The target was the proteic killer suppression protein from Actinomycetes, possibly a single domain of it: MDVGYKDNKLEKLCTNQREMQRKRPDIQKKLRLRINALRAAETLGDLVADDPGGAWHDLHGKRAGTWAGELSGNWRLLVEPTPNALSAVDATVVDIEDYH

The starting binder was an antibody Fv: VH: QVQLQQSGPRLVRPSQTLSLTCAISGDSIDDGDYLWSWIRQSPSRGLEWLGRTIVFYSGKNYYAVSVKSRITVNPDTSRNQFTLQLNSVTPEDTALYYCAREVNLAGFYHAFDYWGQGTLVTVSS VL: QSALTQPASVSGSPGQSITISCTGTSSDVGYRNYVSWYQQHPDKAPKVLLYDVSKRPSGVSSRFSGSKSGNTASLTISGLQAEDQADYHCSSLTRNRRIVFGGGTKLTVL

A model of the two together, with the target as the first chain:
Amino acid sequence: MDVGYKDNKLEKLCTNQREMQRKRPDIQKKLRLRINALRAAETLGDLVADDPGGAWHDLHGKRAGTWAGELSGNWRLLVEPTPNALSAVDATVVDIEDYH
Amino acid sequence: QVQLQQSGPRLVRPSQTLSLTCAISGDSIDDGDYLWSWIRQSPSRGLEWLGRTIVFYSGKNYYAVSVKSRITVNPDTSRNQFTLQLNSVTPEDTALYYCAREVNLAGFYHAFDYWGQGTLVTVSS
Amino acid sequence: QSALTQPASVSGSPGQSITISCTGTSSDVGYRNYVSWYQQHPDKAPKVLLYDVSKRPSGVSSRFSGSKSGNTASLTISGLQAEDQADYHCSSLTRNRRIVFGGGTKLTVL
């Protein structure tokens, strides 16, 4: 997919391996795998089908149009596909969130 | 030190299946940072990417449109290798075949940083 | 027909600078910065020179530099040396996650 980032801080964390290791060693391995899977997939549907380790799922309510991928037991990578459809070829990384 | 060692027949008859193997040493085929590709080279067409296998996915592969109906690329994680099968070959498939490691690191780049030694495959009766 | 357009040949004298162009479309060279360059000596496998348009792997001379404008990428070799005589290939990842190569450029050092 064509992967964008909400802001420069998030982009640096998700794309710079030294920054990722320094700031988030707890999720570094899974964050690399999720971002690599996003970049390798042609569509959102391919990502969901072909990256089962990500357990990708759509969110509801206020967060409709956002999809979550697994980084750890509690941490998730949040992305917004454009459009919100399995055919989407564009996604924006919008957050890394603790799911308590 | 990563090395890619190719093997397979150098002569294939028209309508048969071309089959090549690429053995990997110094890295694991299931490393989530890398994809594994086949590329061929001929004087008339230059370098031509044929397809890749993606092991950290559930086995989805991407193939060049020109060969999509005839090609299969398969990983073998137990032997740390991957194969090319190209069905129904013609003399136009005569080329020097390379395997290559495809870098797919988050936010860095896309490149082929290690290549096999090459296998010249001739398709002729 | 290769998907990316390169000149078939270029030549230069030792010590000169030369530039090899690689022209594609908005779906490949013009799509982000997924351009790489490969050097290939006779009877050898290609070797990566540049990635991400302009970045050099460890061990690649700073004489090799790259740039991109719109749908055209460029490889520049400064301080041309005899060992630079080789074939040069550009490559791009496409928007649909496939790979395209240029037709290659034969560099002759005179």

The site centred on a target helix running through Arg32, Asn36, Arg39 and Ala40, together with the acidic residues Asp2, Glu42, Asp46, Asp50 and Asp90. Target residues carry no prefix, while H: and L: mark the binder's heavy and light chains, each numbered sequentially. All structures and outcomes described here were predicted by a model, and none was measured in an experiment. Each step edited the best design so far, called the parent sequence, and was compared with it.

Step 1 made the edit L:N96T in CDR-L3, and predicted affinity rose sharply. L:Asn96 had only grazed Glu42, whereas L:Thr96 packed against it, perhaps because the compact, branched side chain fitted that spot better. Elsewhere, H:Leu105 settled against Gln17 and Arg32, and H:Ala106 against Thr15. This variant became the parent sequence.

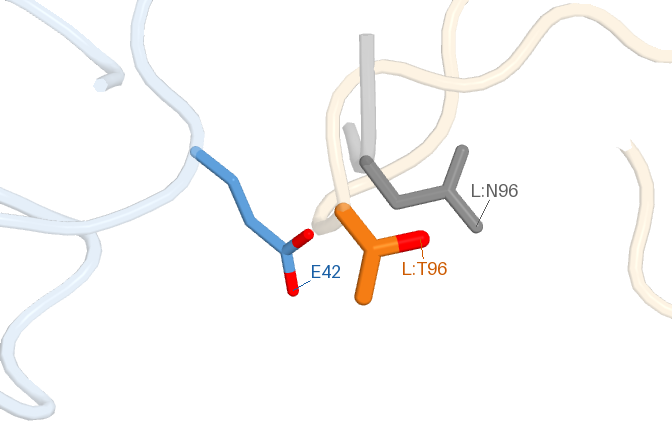
L:N96T beside Glu42, with the old side chain in gray, the new one in orange and the target in blue. Throughout, dashed lines are the polar contacts of just the one model drawn; the description keeps to bonds found in a majority of the models.

Step 2 tried H:L105I in CDR-H3, which was predicted to bind more weakly. Isoleucine kept the backbone hydrogen bond to Arg39 but lost leucine's packing with Gln17 and Arg32. Branching nearer the backbone probably gave it the wrong shape to reach them. Leucine was retained.

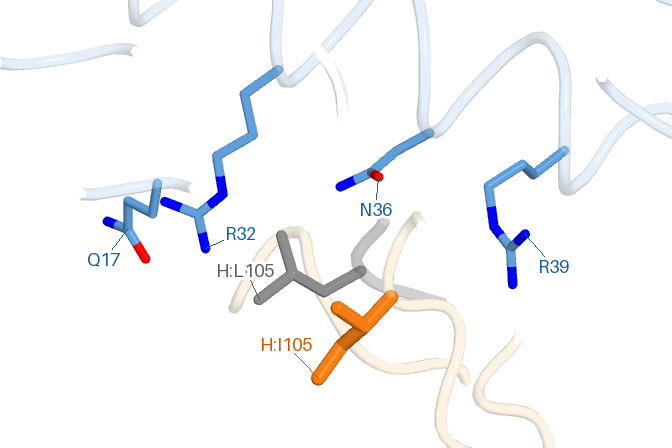
H:L105I with Gln17, Arg32, Asn36 and Arg39.

Step 3 combined L:Y31L and L:R32G in CDR-L1, and predicted affinity fell steeply. Both original residues had rested against Asp2, with L:Tyr31 hydrogen-bonding to Asp90 and L:Arg32 forming salt bridges to both aspartates. The variant could not be placed reliably on the target. Neither leucine nor glycine can supply those polar side-chain bonds, a likely cause, and both edits were dropped.

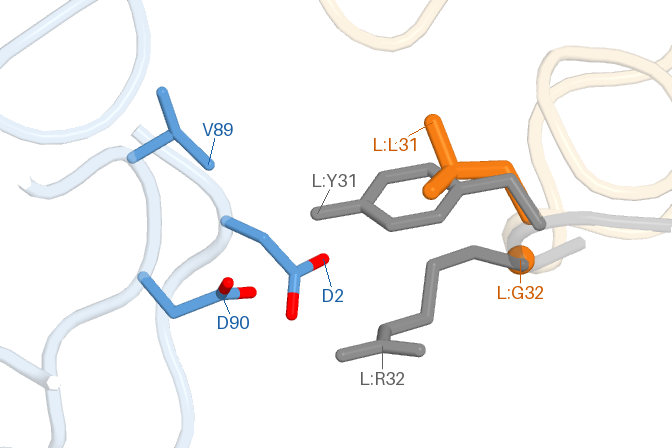
L:Y31L and L:R32G laid onto the parent's pose, near Asp2, Val89 and Asp90.

Step 4 paired H:L35H in CDR-H1 with L:T96N. By the model, this variant was far less likely to bind, and it was set aside. H:Leu35 had lain at the edge of contact with Ala40, and L:Thr96 had packed against Glu42. Undoing step 1 plausibly contributed, but with no dependable structure and no separate test, the histidine's share remained unknown.

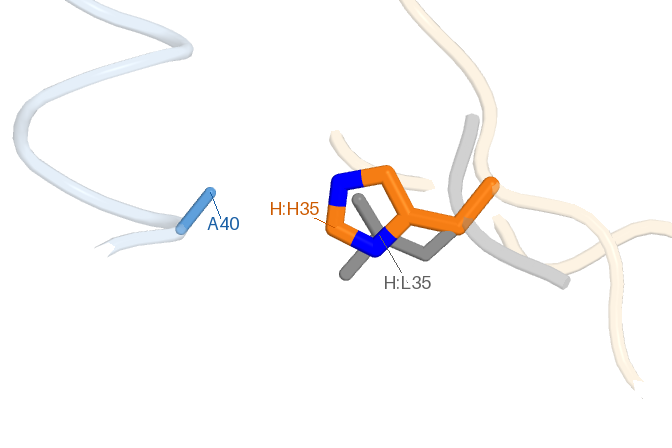
H:L35H next to Ala40.

Step 5 introduced H:I54V in CDR-H2 and L:R97F in CDR-L3, giving much weaker predicted binding. H:Ile54 had leaned on Ala40, while L:Arg97 had contacted Met1 and Glu42 and hydrogen-bonded to the Arg39 backbone. No trustworthy arrangement emerged for the variant. Valine's shorter reach or phenylalanine's lack of a side-chain donor could have been responsible, and neither edit was kept.

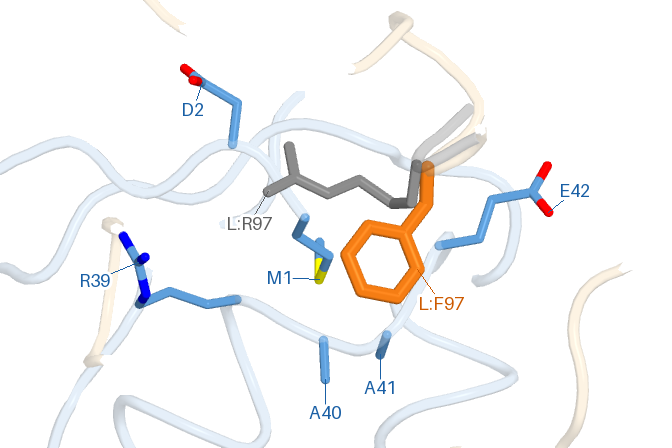
L:R97F laid onto the parent's pose, with Met1, Asp2 and Arg39 through Glu42.

Step 6 tested H:L35I with L:R97H. Predicted affinity fell a long way, and the pair was discarded. The model left the variant's position uncertain. Since H:Leu35 had hardly met Ala40, suspicion fell on the loss of L:Arg97, whose length and charge near Glu42 neither histidine nor phenylalanine reproduces. Neither replacement was tested alone, however.

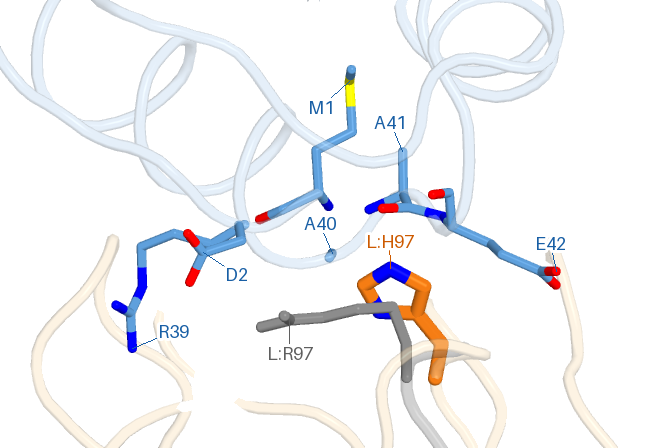
L:R97H overlaid on the parent's pose, among Met1, Asp2 and Arg39 through Glu42.

Step 7 made H:K60H in CDR-H2 and H:N104D in CDR-H3, and the model judged binding much less likely. H:Lys60 had formed a salt bridge with Asp46 and packed against Asp50, while H:Asn104 had hydrogen-bonded to the Asn36 backbone. The new contacts could not be established. Histidine is mostly neutral and aspartate lacks asparagine's amide donor, so either edit might have done harm. The parent sequence stood.

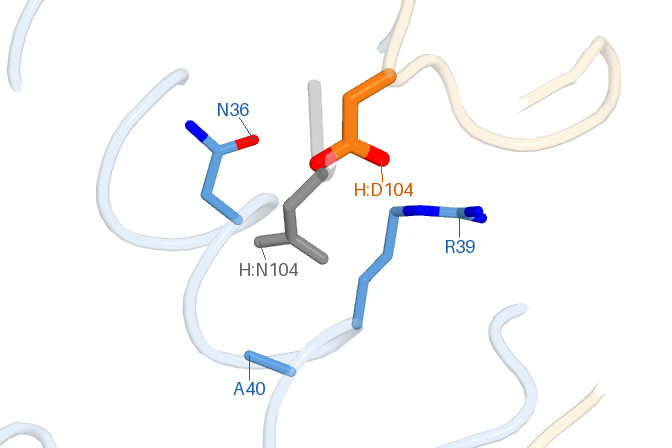
H:N104D with Asn36, Arg39 and Ala40.

Step 8 combined H:G32S in CDR-H1 with H:S58H in CDR-H2, and the variant was predicted to bind more tightly. H:Ser32 kept glycine's backbone hydrogen bond to Asn36 and added further hydrogen bonding and packing there. H:His58 gave up serine's hydrogen bonds to Asp50 and scarcely reached it, but nearby H:Phe56 gained contact with Leu33, and H:Tyr57 with Ala41. The gains apparently outweighed the losses, though neither edit could be credited alone. Both entered the parent sequence.

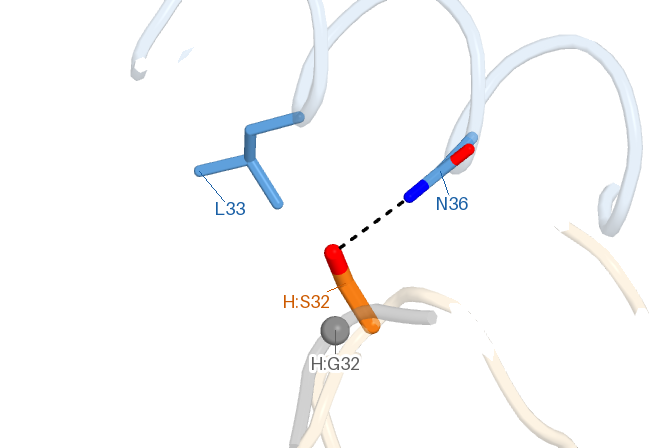
H:G32S beside Leu33 and Asn36.

Step 9, H:A106N in CDR-H3, lowered predicted affinity greatly and was not carried forward. Alanine had fitted against Thr15 and Ile35. Asparagine kept Thr15 but traded Ile35 for Arg39, and H:Asn104 lost its backbone hydrogen bond to Arg39. Despite new contacts elsewhere, the larger polar group seemed ill suited to a spot beside hydrophobic Ile35.

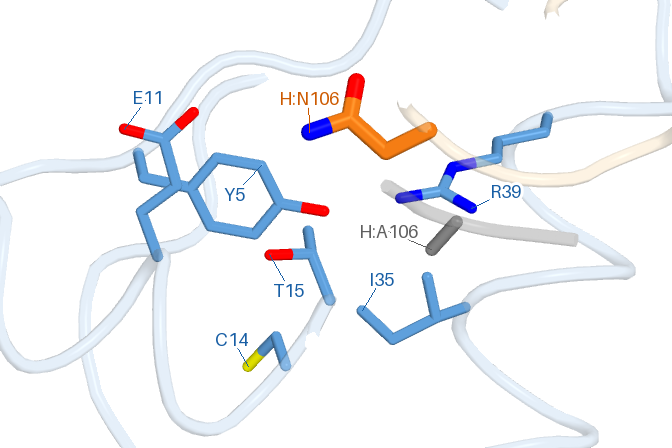
H:A106N with surrounding residues including Thr15, Ile35 and Arg39.

Step 10 reversed a charge with L:R32E, and modelled binding became far weaker. Glutamate still touched Asp2, but put a negative charge where arginine had formed salt bridges with Asp2 and Asp90. Repulsion in place of attraction was the natural reading, so arginine stayed.

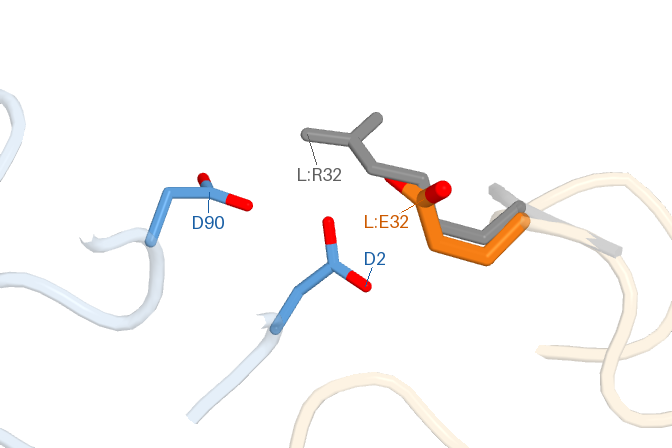
L:R32E near Asp2 and Asp90.

Step 11 tried H:F108S in CDR-H3, which left predicted affinity about level. H:Phe108 had bonded to Arg39 through its backbone, whereas serine only brushed that residue, and H:Leu105 lost contact with Gln17. The aromatic ring appeared to contribute little, but with no gain the parent sequence was unchanged.

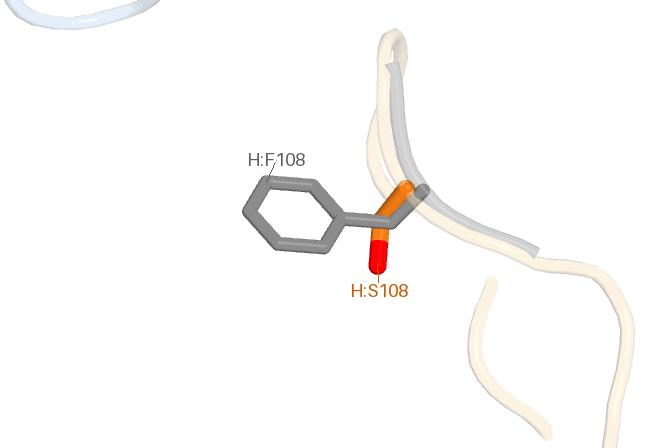
H:F108S, with no target residue near enough to draw.

Step 12 joined H:F56L in CDR-H2 to L:T96N, and the result was far less likely to bind, by the model. H:Phe56 had covered Leu33, Asn36 and Ala37 along the helix, and L:Thr96 had met Glu42. No reliable complex was obtained. Leucine may have covered the helix less well, but that could not be separated from the loss of threonine. Both edits were rejected.

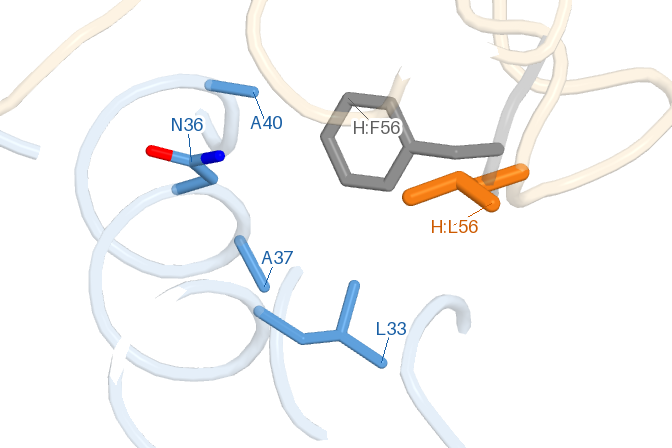
H:F56L laid onto the parent's pose, with Leu33, Asn36, Ala37 and Ala40.

Step 13 made H:N104Q, and predicted affinity dropped sharply. H:Asn104 had bonded to the Asn36 backbone and, through its own backbone, to Arg39. With glutamine, the model could not settle on a placement. The same amide sat one methylene farther out, suggesting that exact reach mattered here. Asparagine was kept.

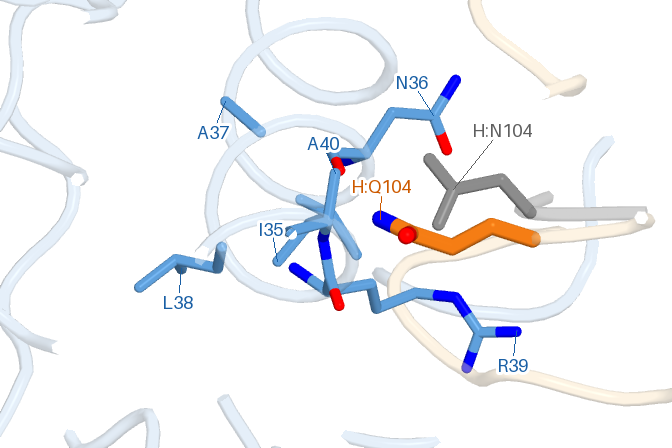
H:N104Q overlaid on the parent's pose, along Ile35 through Ala40.

Step 14 introduced H:G107R in CDR-H3, which was predicted to bind much more weakly. Glycine had been in marginal contact with Thr15, and arginine only skimmed Glu11 and Thr15. Although H:Asp31 gained a salt bridge with target Arg32, H:His110 lost its hold on Arg39, as did H:Leu105 on Gln17. The added bulk or reduced flexibility may have disturbed the loop, and glycine remained.

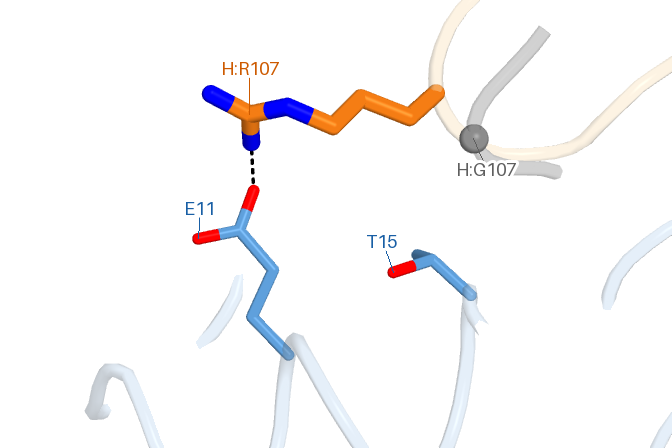
H:G107R near Glu11 and Thr15.

Step 15, L:R98T in CDR-L3, brought a large fall in predicted affinity. Arginine's salt bridge to Glu42 disappeared, and threonine found no lasting contact. L:Thr96 also came away from Glu42, and H:His110 from Arg39. The long, positive side chain probably helped seat this part of the interface, and it was retained.

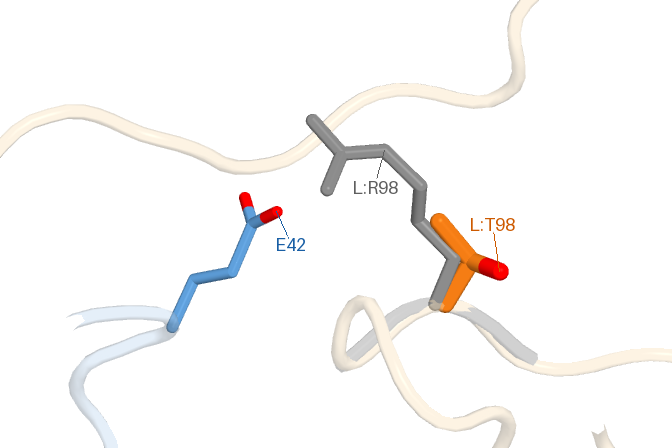
L:R98T with Glu42.

Step 16 tested H:Y109D in CDR-H3, and the model rated it less likely to bind. Tyrosine had hardly touched Arg39, while aspartate formed both a salt bridge and a backbone hydrogen bond with it. However, H:His110 lost its contacts with that same arginine, and H:Leu105 left Gln17. The new pairing seemed to displace a better arrangement, and the edit was dropped.

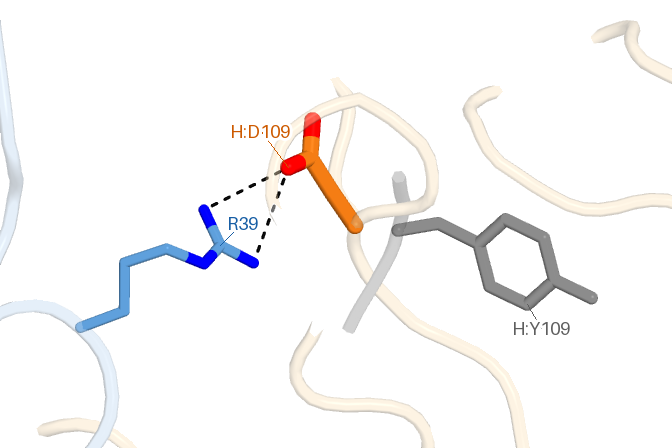
H:Y109D beside Arg39.

Step 17 paired H:Y57N in CDR-H2 with H:L105V, and predicted binding weakened greatly. H:Tyr57 had packed across Ala37, Ala40, Ala41, Asp50 and Asp51 and bonded to the target backbone, whereas asparagine held no steady contact. H:Val105 lost leucine's contacts with Gln17, Arg32 and Arg39 and merely grazed Leu33. The binder also shifted on the target. Either smaller side chain could have contributed, and neither was adopted.

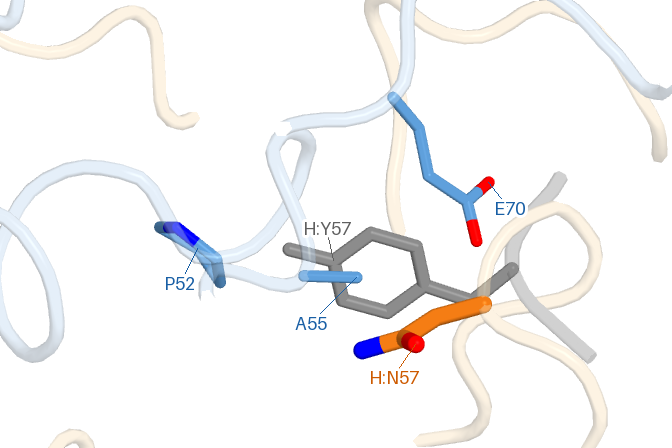
H:Y57N with the parent laid onto the new pose, near Pro52, Ala55 and Glu70.

The best design overall came from step 8, carried L:N96T, H:G32S and H:S58H, and was predicted to bind far more tightly than the start: VH: QVQLQQSGPRLVRPSQTLSLTCAISGDSIDDSDYLWSWIRQSPSRGLEWLGRTIVFYHGKNYYAVSVKSRITVNPDTSRNQFTLQLNSVTPEDTALYYCAREVNLAGFYHAFDYWGQGTLVTVSS VL: QSALTQPASVSGSPGQSITISCTGTSSDVGYRNYVSWYQQHPDKAPKVLLYDVSKRPSGVSSRFSGSKSGNTASLTISGLQAEDQADYHCSSLTRTRRIVFGGGTKLTVL

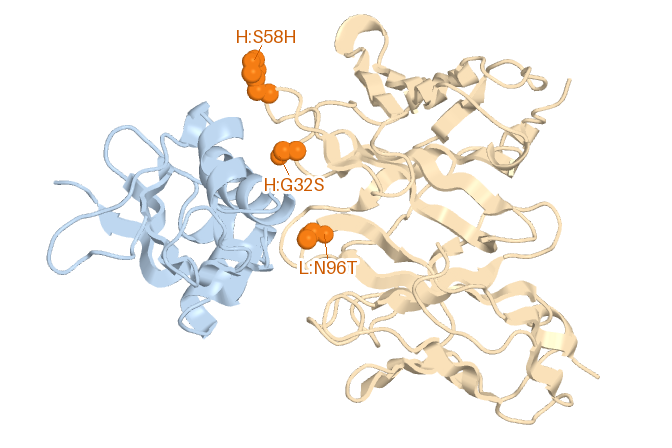
The whole final complex, with the target pale blue, the binder pale orange and the side chains that differ from the start as orange spheres.

The predictions favored a close, shape-specific fit along the target helix. The best design used the aromatic H:Phe56 and H:Tyr57 for broad packing and the small, polar H:Ser32 against Asn36, although these positions were varied only in pairs. Single edits supported a short amide at H:Asn104, leucine's reach at H:Leu105, and very small residues at H:Ala106 and H:Gly107. H:Phe108 tolerated serine.

Against the acidic residues, the predictions favored long, positive side chains: L:Arg32 for Asp2 and Asp90, and L:Arg98 for Glu42, with the compact L:Thr96 packed alongside. Paired edits suggested the same of L:Arg97 and H:Lys60, less firmly. The model disfavored negative charge facing Asp2 and Asp90, added bulk near Thr15 and Ile35, and edits that cost H:His110 its contact with Arg39, even when they offered a new salt bridge in return.